Mutating a minibinder against a bacterial toxin 28 domain

The target is a bacterial toxin 28 domain-containing protein from Bacillota: MAGVSEELTRAQKRNVEALNNVIENNLKDHDFSGTLRDLQGNPIPKPSGGFWDHKTEMIQSYDALQGVKKGLEGSLKNPNLNSTVKEFLEAEFAKANFYINKIEELFKPFGGIR

The starting design is an 87-residue minibinder: SAFEKFLKKLAKKKITRKQYERLAKAVKETVENLYSAIDEANKLIKQYPKNKKIQKISKKIIKLSEKGIDQMEKVDKVLKKKKKKLN

Here is the predicted structure of the unmutated complex.
Amino acid sequence: MAGVSEELTRAQKRNVEALNNVIENNLKDHDFSGTLRDLQGNPIPKPSGGFWDHKTEMIQSYDALQGVKKGLEGSLKNPNLNSTVKEFLEAEFAKANFYINKIEELFKPFGGIR
Amino acid sequence: SAFEKFLKKLAKKKITRKQYERLAKAVKETVENLYSAIDEANKLIKQYPKNKKIQKISKKIIKLSEKGIDQMEKVDKVLKKKKKKLN
């Protein structure tokens, strides 16, 4: 991983970092369960009153993932990528798609994400 | 209790804005996890209505989770007072 990181362009590094940050900070189990509660009309109450808005946060994460996916698609169209970089970016692209699909499946019973 | 000692120490301690934000996030995530536990326990109660062991354990999880939510309310009140001093 350290060797591959040195072979990435600055833009590719930004996309990979953005992907990892969204997953680690915004796509945990409680983010999904909180979003499901919102979709069901049963949002989590704040201790001080009112409710958290997990649904809006999940939509924002979804949009960030779509941006990362588009950037990785662009990078993967470069015919001059060495095979190690290509394999790494393909894995990151698959990871982005996994979460995009998970979010889409969460919203599907409720009329889709938009 | 250990929780009450924690609250008293927190109330006296001066904290930075970064520490406040970290603690507020931890409270939010803890409350979220406790509600998730309640939701899962309620699903088990509904799914296994005749299993007395599941009923008993699930109801205990709900009771403990509700106690945790009450504790997080107390932590949040202390944090709100500290937030006012940061502003």

The site on the target combines helical residues, including His30, Arg37 and His54, with loop residues Ile44, Pro45, Lys46, Pro47, Ser48 and Trp52. The binder faces it with its second and third helices. Every structure and outcome here is predicted by computation, and none is measured. At each step, a script mutates the template, meaning the best design so far. Mutations always belong to the binder.

Problem: Binder Lys28 rests on target Trp52 and forms a salt bridge with Glu57, while binder Tyr35 lies against target Arg37, Ile44 and Pro45. How does Lys28→Tyr + Tyr35→Pro affect recognition?

Solution: Predicted recognition suffers badly, and the binder cannot be placed reliably. Proline lacks the backbone NH that a helix needs and may distort the second helix, though this step cannot separate the two mutations.

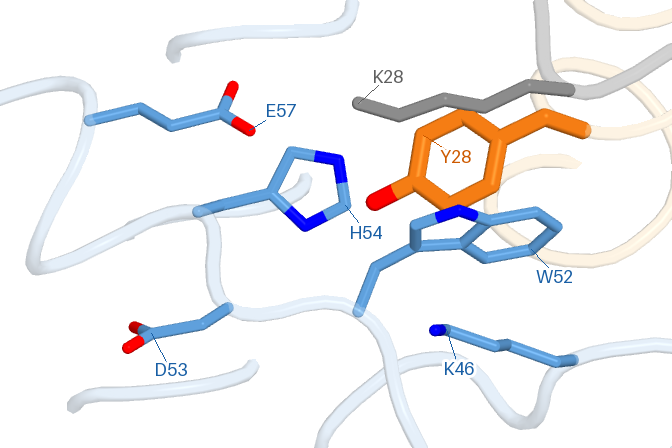
Lys28→Tyr laid onto the template's pose near target Trp52 and Glu57, with the old side chain gray, the new one orange and target residues blue. These views use one predicted model apiece and draw its polar contacts as dashes; only those that persist from model to model count as bonds in the text.

Problem: Is Lys28→Tyr alone, replacing the partner of target Trp52 and Glu57, bad news for binding?

Solution: Yes, the prediction is very bad news, again with no dependable pose. The tyrosine is enough to do this without the proline, perhaps because its ring fits poorly beside the target loop.

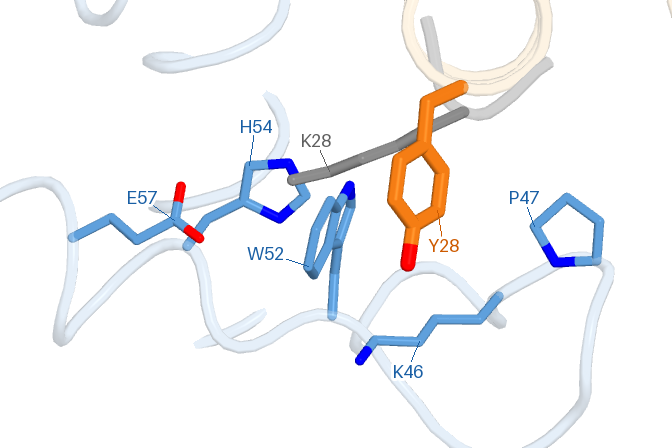
Lys28→Tyr near target Lys46, Pro47, Trp52 and Glu57.

Problem: Binder Lys25 grazes target Asn25, and binder Tyr35 covers target Arg37, Ile44 and Pro45. How does Lys25→Asp + Tyr35→Lys fare compared with the template?

Solution: It is predicted to fare far worse, and its placement is uncertain. One plausible cost is exchanging a broad ring for a positive charge beside the target's arginine.

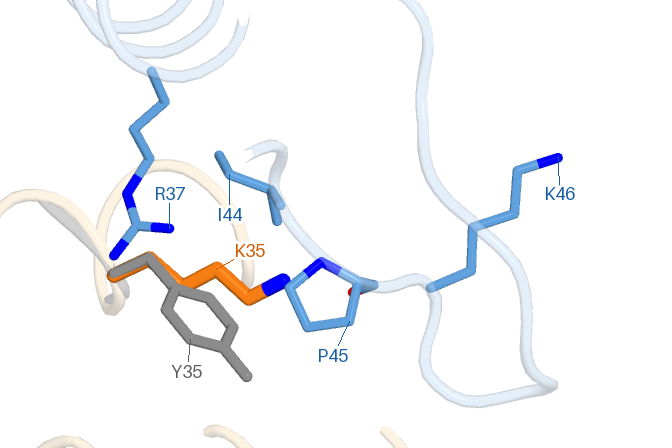
Tyr35→Lys laid onto the template's pose near target Arg37, Ile44 and Pro45.

Problem: Binder Glu32 hydrogen-bonds to target His30 and His54 and touches Ile44. Binder Asp76 meets target Pro47, and binder Lys28 meets target Trp52 and Glu57. Does Lys28→His + Glu32→Gln + Asp76→Gln hurt binding?

Solution: Yes, it hurts predicted binding severely, leaving no trustworthy contacts. Three charged interface residues become largely neutral together, so none can be singled out.

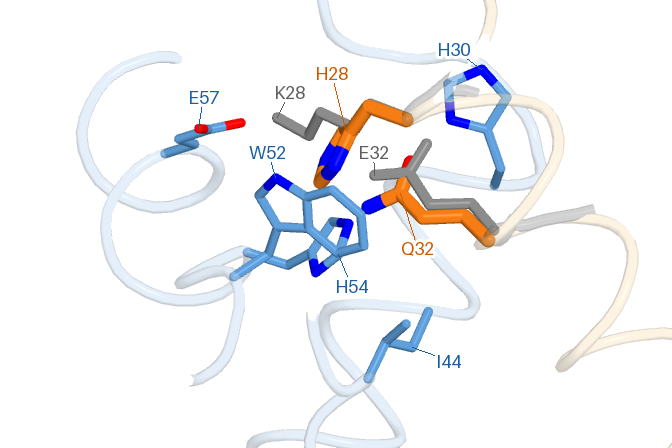
Glu32→Gln and Lys28→His laid onto the template's pose near target His30, Trp52, His54 and Glu57.

Problem: Binder Glu32 engages target His30 and His54, and binder Glu73 leans on target Pro47. Would Glu32→Gln + Glu73→Arg help or hurt the interaction?

Solution: It is expected to hurt, and no clear pose emerges. Both mutations make the binder more positive, which may not suit a site containing Arg37 and Lys46.

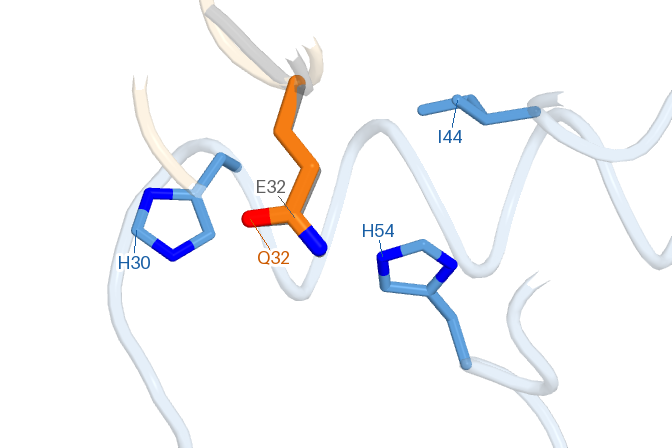
Glu32→Gln near target His30, Ile44 and His54.

Problem: Lys28→Phe replaces the lysine next to target Trp52 and Glu57. Does this variant retain less affinity than the template?

Solution: Yes, it is predicted to retain far less, with its position unresolved. Phenylalanine behaves like tyrosine here, suggesting that the bulky ring matters more than the hydroxyl.

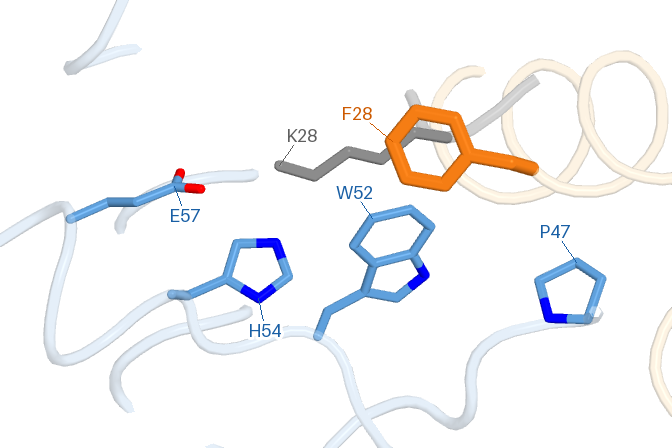
Lys28→Phe near target Pro47, Trp52, His54 and Glu57.

Problem: Binder Glu32 bonds to the target's His30 and His54, and binder Tyr35 sits on target Arg37, Ile44 and Pro45. What does Glu32→Gln + Tyr35→Phe do to recognition?

Solution: Computed recognition suffers greatly, and no reliable complex forms. Both mutations roughly preserve shape, so the lost charge, the lost hydroxyl or both probably matter to this template.

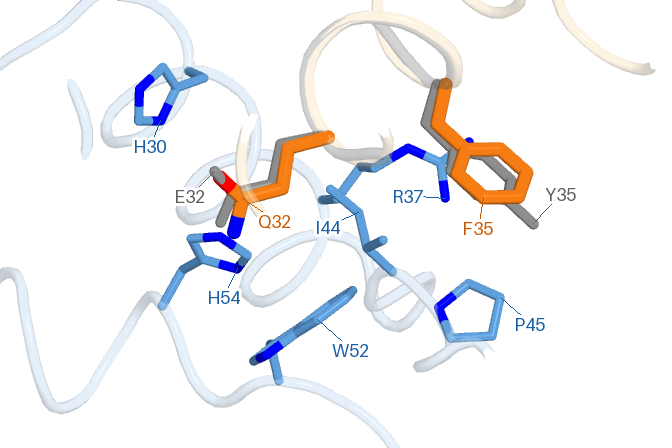
Tyr35→Phe and Glu32→Gln laid onto the template's pose near target His30, Arg37, Ile44 and His54.

Problem: Binder Lys25 skims target Asn25, binder Tyr35 contacts target Arg37, Ile44 and Pro45, and binder Asp76 adjoins target Pro47. Is Lys25→His + Tyr35→Phe + Asp76→Glu bad news?

Solution: Yes, predicted binding falls sharply and the pose is in doubt. Phenylalanine at 35 appears in another loss, hinting that the hydroxyl is useful, but it again has company.

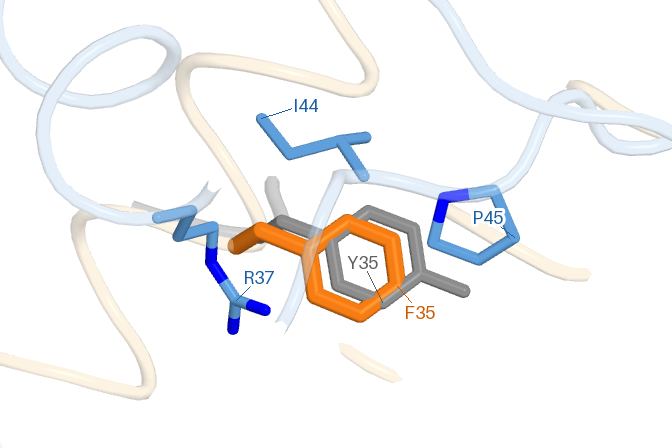
Tyr35→Phe near target Arg37, Ile44 and Pro45.

Problem: Binder Glu73, on the third helix, touches target Pro47. How does Glu73→Arg fare on its own?

Solution: It fares far worse in the prediction, without a settled pose. Arginine's length or reversed charge may be unwelcome near the loop. No contacts explain why the loss is milder alongside Glu32→Gln.

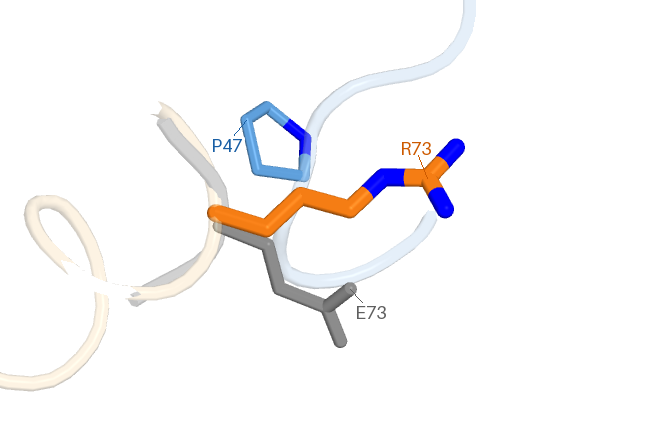
Glu73→Arg laid onto the template's pose near target Pro47.

Problem: Lys28→Asp reverses the charge of the residue facing target Trp52 and Glu57. Does it hurt binding?

Solution: No, it helps predicted binding, and this variant becomes the template. The pose shifts, and Asp28 nestles against target Lys46, Pro47 and Ser48, hydrogen-bonding to the serine's backbone and side chain. Binder Val27 and Val31 now meet target Pro47, the latter leaving Trp52. Binder Glu29 moves from target His30 to Trp52, and binder Glu32 loses its bond to target His30. A short carboxylate seems to suit this loop better than lysine or an aromatic ring, even at the price of a salt bridge.

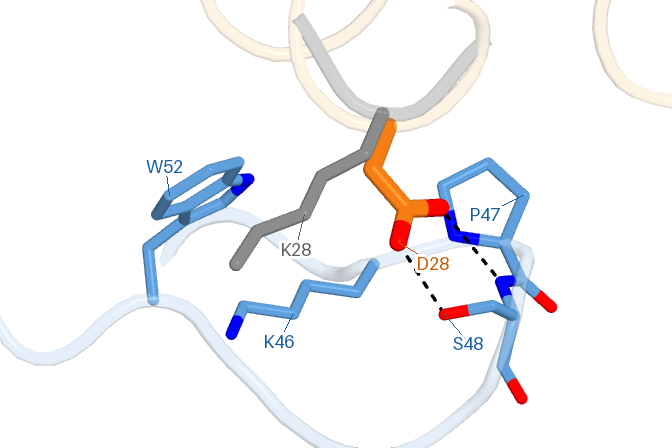
Lys28→Asp near target Lys46, Pro47 and Ser48, with the old binder laid onto the new pose.

Problem: Binder Glu32 now touches target Trp52 and hydrogen-bonds to His54. Binder Asp70 has no lasting target contact, and binder Asp76 meets target Pro47. Would Glu32→Leu + Asp70→Lys + Asp76→Met help or hurt?

Solution: It is predicted to help, and all three mutations enter the template. Leu32 lies against target Ile44 and Trp52, Met76 spans target Pro47 and Ser48, and binder Lys80 also reaches that serine. Nonpolar side chains probably cover these surfaces more cheaply than carboxylates, which are costly to strip of water. The credit belongs to the group.

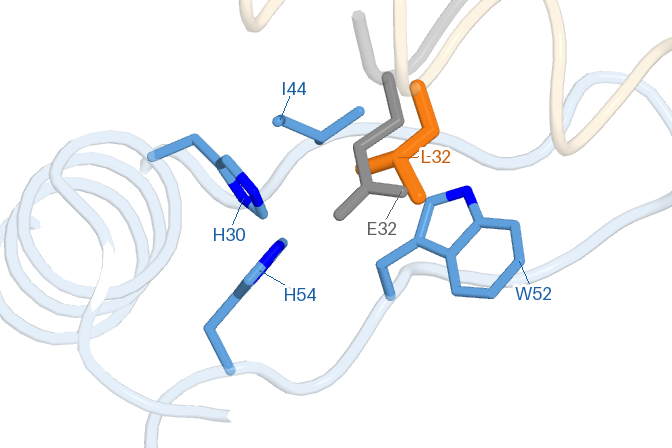
Glu32→Leu near target His30, Ile44, Trp52 and His54.

Problem: Binder Glu29 rests on target Trp52, while binder Ser36 only brushes target His30. How does Glu29→Lys + Ser36→Glu affect recognition?

Solution: Predicted recognition improves, and both mutations are carried forward. Lys29 hardly reaches target Trp52, but Glu36 presses against target His30 and hydrogen-bonds to it. Glutamate's longer reach is a plausible reason, although neither mutation is tested alone.

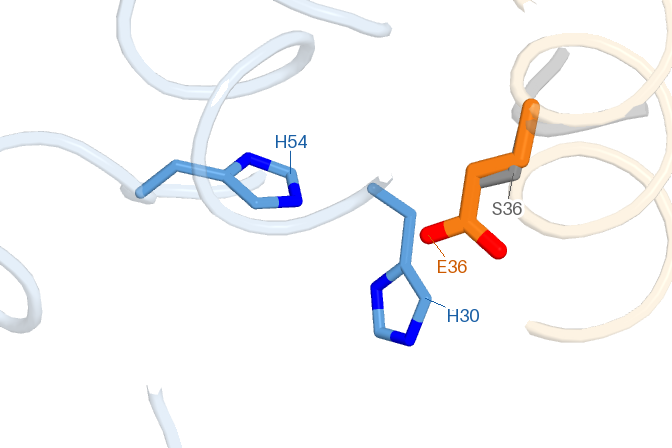
Ser36→Glu near target His30 and His54.

Problem: Binder Asp28 touches target Lys46 and bonds to Ser48, and binder Val31 sits on target Pro47. Is Asp28→Ser + Val31→Ile bad news for binding?

Solution: Yes, modelled binding is far worse. The binder adopts a different pose, with Ser28 against target Glu87 and Ile31 against target Ala91. Losing the carboxylate may release the loop, though the larger residue at 31 could contribute.

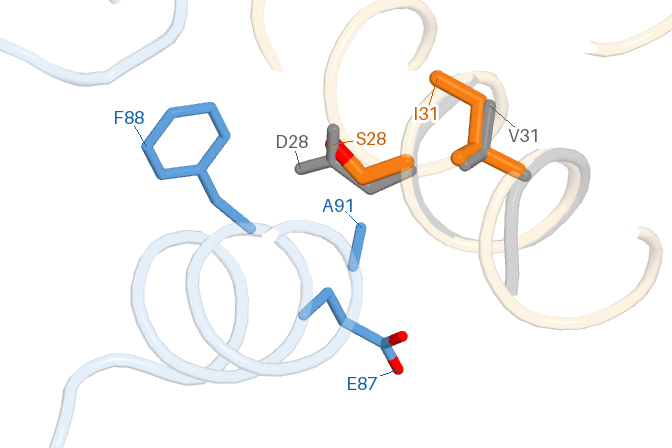
Asp28→Ser and Val31→Ile near target Glu87, Phe88 and Ala91, with the old binder laid onto the new pose.

Problem: Binder Val31 meets target Pro47, and binder Leu32 meets target Ile44 and Trp52. How does Val31→Ile + Leu32→Ile fare against the template?

Solution: It is predicted to fare much worse. Ile31 still touches target Pro47, while Ile32 keeps target Trp52 but trades Ile44 for His54. The fit may depend on exact size and branching, though these modest contact changes hardly explain so large a loss.

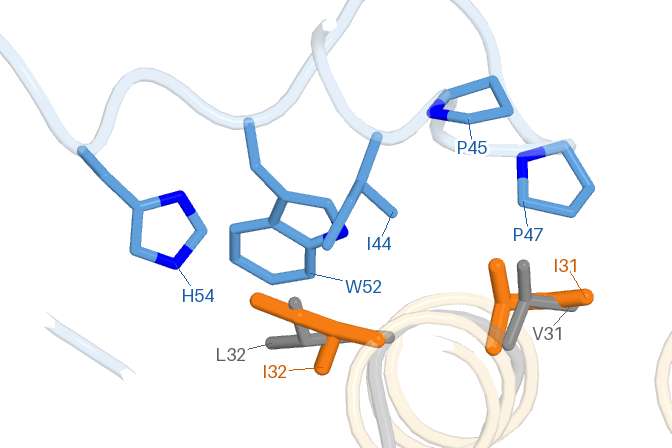
Leu32→Ile and Val31→Ile near target Ile44, Pro47, Trp52 and His54.

Problem: Binder Tyr35 covers target Arg37, Ile44 and Pro45, and binder Asp39 forms a salt bridge with that arginine. Does Tyr35→Leu + Asp39→Gln hurt binding?

Solution: Yes, it hurts computed binding. Leu35 only grazes target Ile44, while Gln39 touches target His30 and hydrogen-bonds to Ser33. Binder Asp28 gains contact with target Pro47, Ser48 and Trp52. These additions apparently cannot repay the lost ring packing and salt bridge.

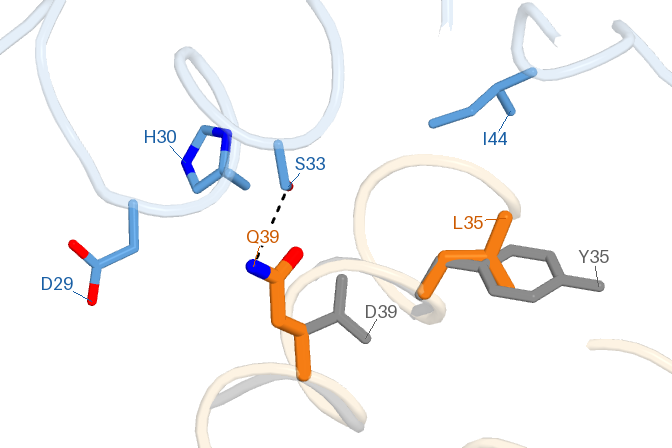
Asp39→Gln and Tyr35→Leu near target His30, Ser33 and Ile44, with the old binder laid onto the new pose.

Problem: Binder Glu40 lies close to target Asp29, which is also negative. Would Glu40→Arg help or hurt?

Solution: Neither, really: predicted binding is about the same, and the template keeps Glu40. Arg40 makes no persistent target contact, while binder Asp28 adds packing against target Ser48. The like-charge pairing probably costs little, perhaps because water screens it.

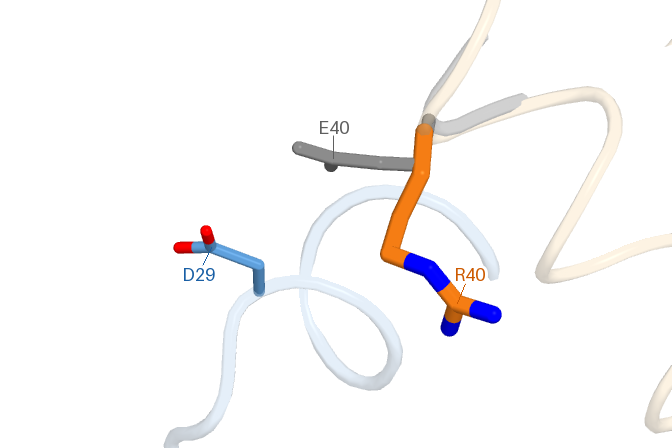
Glu40→Arg near target Asp29.

Problem: Binder Leu32 lies against target Ile44 and Trp52. Does the Leu32→Trp variant retain less affinity than the template?

Solution: Yes, its predicted affinity is far lower. Trp32 keeps both partners and adds target His30 and His54, but binder Lys43 loses its salt bridge to target Asp29, and binder Glu40 no longer lies near that aspartate. The large ring may wedge this end of the helix away, so touching more residues need not mean a better fit.

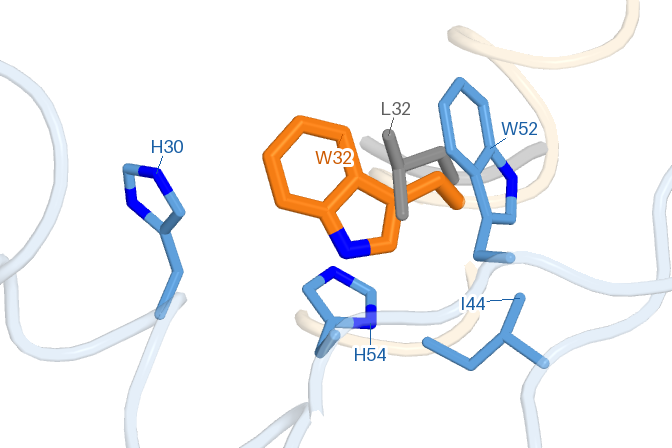
Leu32→Trp near target His30, Ile44, Trp52 and His54.

Problem: Binder Val31 and Met76 touch target Pro47, whose backbone hydrogen-bonds to binder Lys80. Met76 and Lys80 also meet target Ser48. What does Val31→Tyr + Met76→Asn + Lys80→Val do to recognition?

Solution: Predicted recognition suffers heavily, with no credible placement. Crowding at 31, less nonpolar surface at 76 and a lost hydrogen-bond donor at 80 could each disturb the hold on the loop.

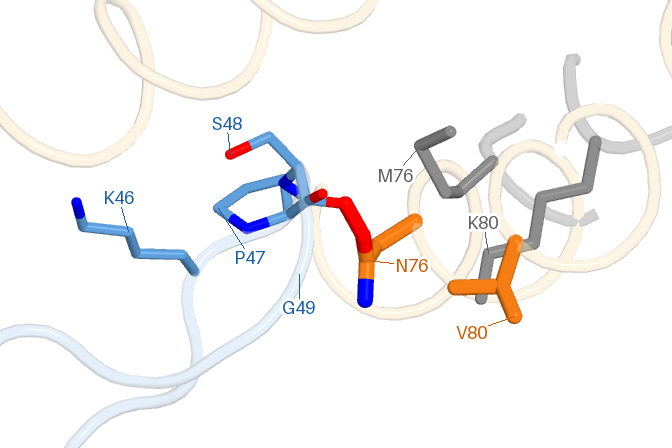
Met76→Asn and Lys80→Val near target Lys46, Pro47, Ser48 and Gly49.

Problem: Binder Asp28 engages target Lys46 and Ser48, binder Asp39 pairs with target Arg37, and binder Met76 covers target Pro47 and Ser48. Is Asp28→Thr + Asp39→Leu + Met76→Arg bad news?

Solution: Yes, it is very bad news for predicted binding, and the pose is unreliable. Removing two carboxylates and adding an arginine plausibly suits target Arg37 and Lys46 poorly, but each mutation's share is unknown.

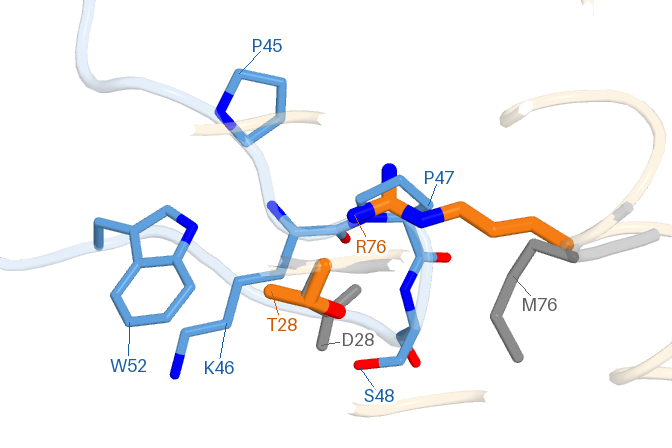
Asp28→Thr and Met76→Arg laid onto the template's pose near target Lys46, Pro47 and Ser48.

The best design overall carries Lys28→Asp + Glu29→Lys + Glu32→Leu + Ser36→Glu + Asp70→Lys + Asp76→Met. It is predicted to bind far better than the start, and its interface is modelled with confidence.

Its sequence is: SAFEKFLKKLAKKKITRKQYERLAKAVDKTVLNLYEAIDEANKLIKQYPKNKKIQKISKKIIKLSEKGIKQMEKVMKVLKKKKKKLN

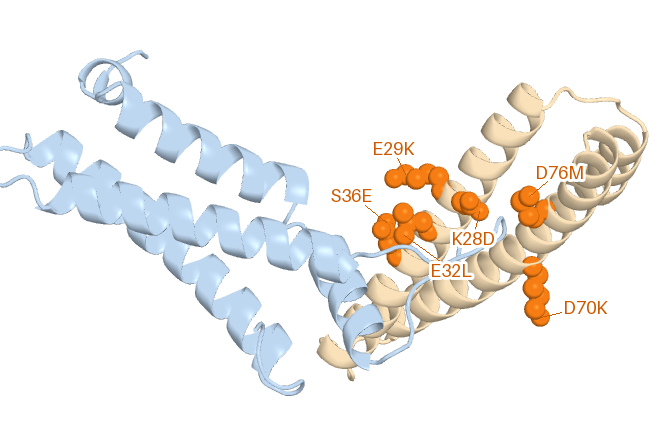
The final complex, with the target pale blue, the binder pale orange and side chains that differ from the start as orange spheres.

Against this target, the predictions favor a binder that holds the loop from Ile44 to Trp52 with two helices. The clearest preference is for aspartate at binder position 28, hydrogen-bonding to target Ser48 beside Lys46. Nonpolar side chains surround it: valines at 27 and 31 and methionine at 76 on target Pro47, leucine at 32 on target Ile44 and Trp52, and tyrosine's ring at 35 across target Arg37, Ile44 and Pro45.

Polar pairs complete the favored interface: binder Glu36 with target His30, binder Asp39 with target Arg37, binder Lys43 with target Asp29, and binder Lys80 with the backbone of target Pro47. Most of these preferences rest on grouped mutations or on modelled contacts alone. Binder position 40 tolerates either charge.

The predictions disfavor aromatic rings at 28 and arginine at 73, both tested on the starting design, and tryptophan at 32. They also caution against combinations that replace Asp28, Tyr35 or Asp39 or enlarge Val31, even when the substitutions look conservative.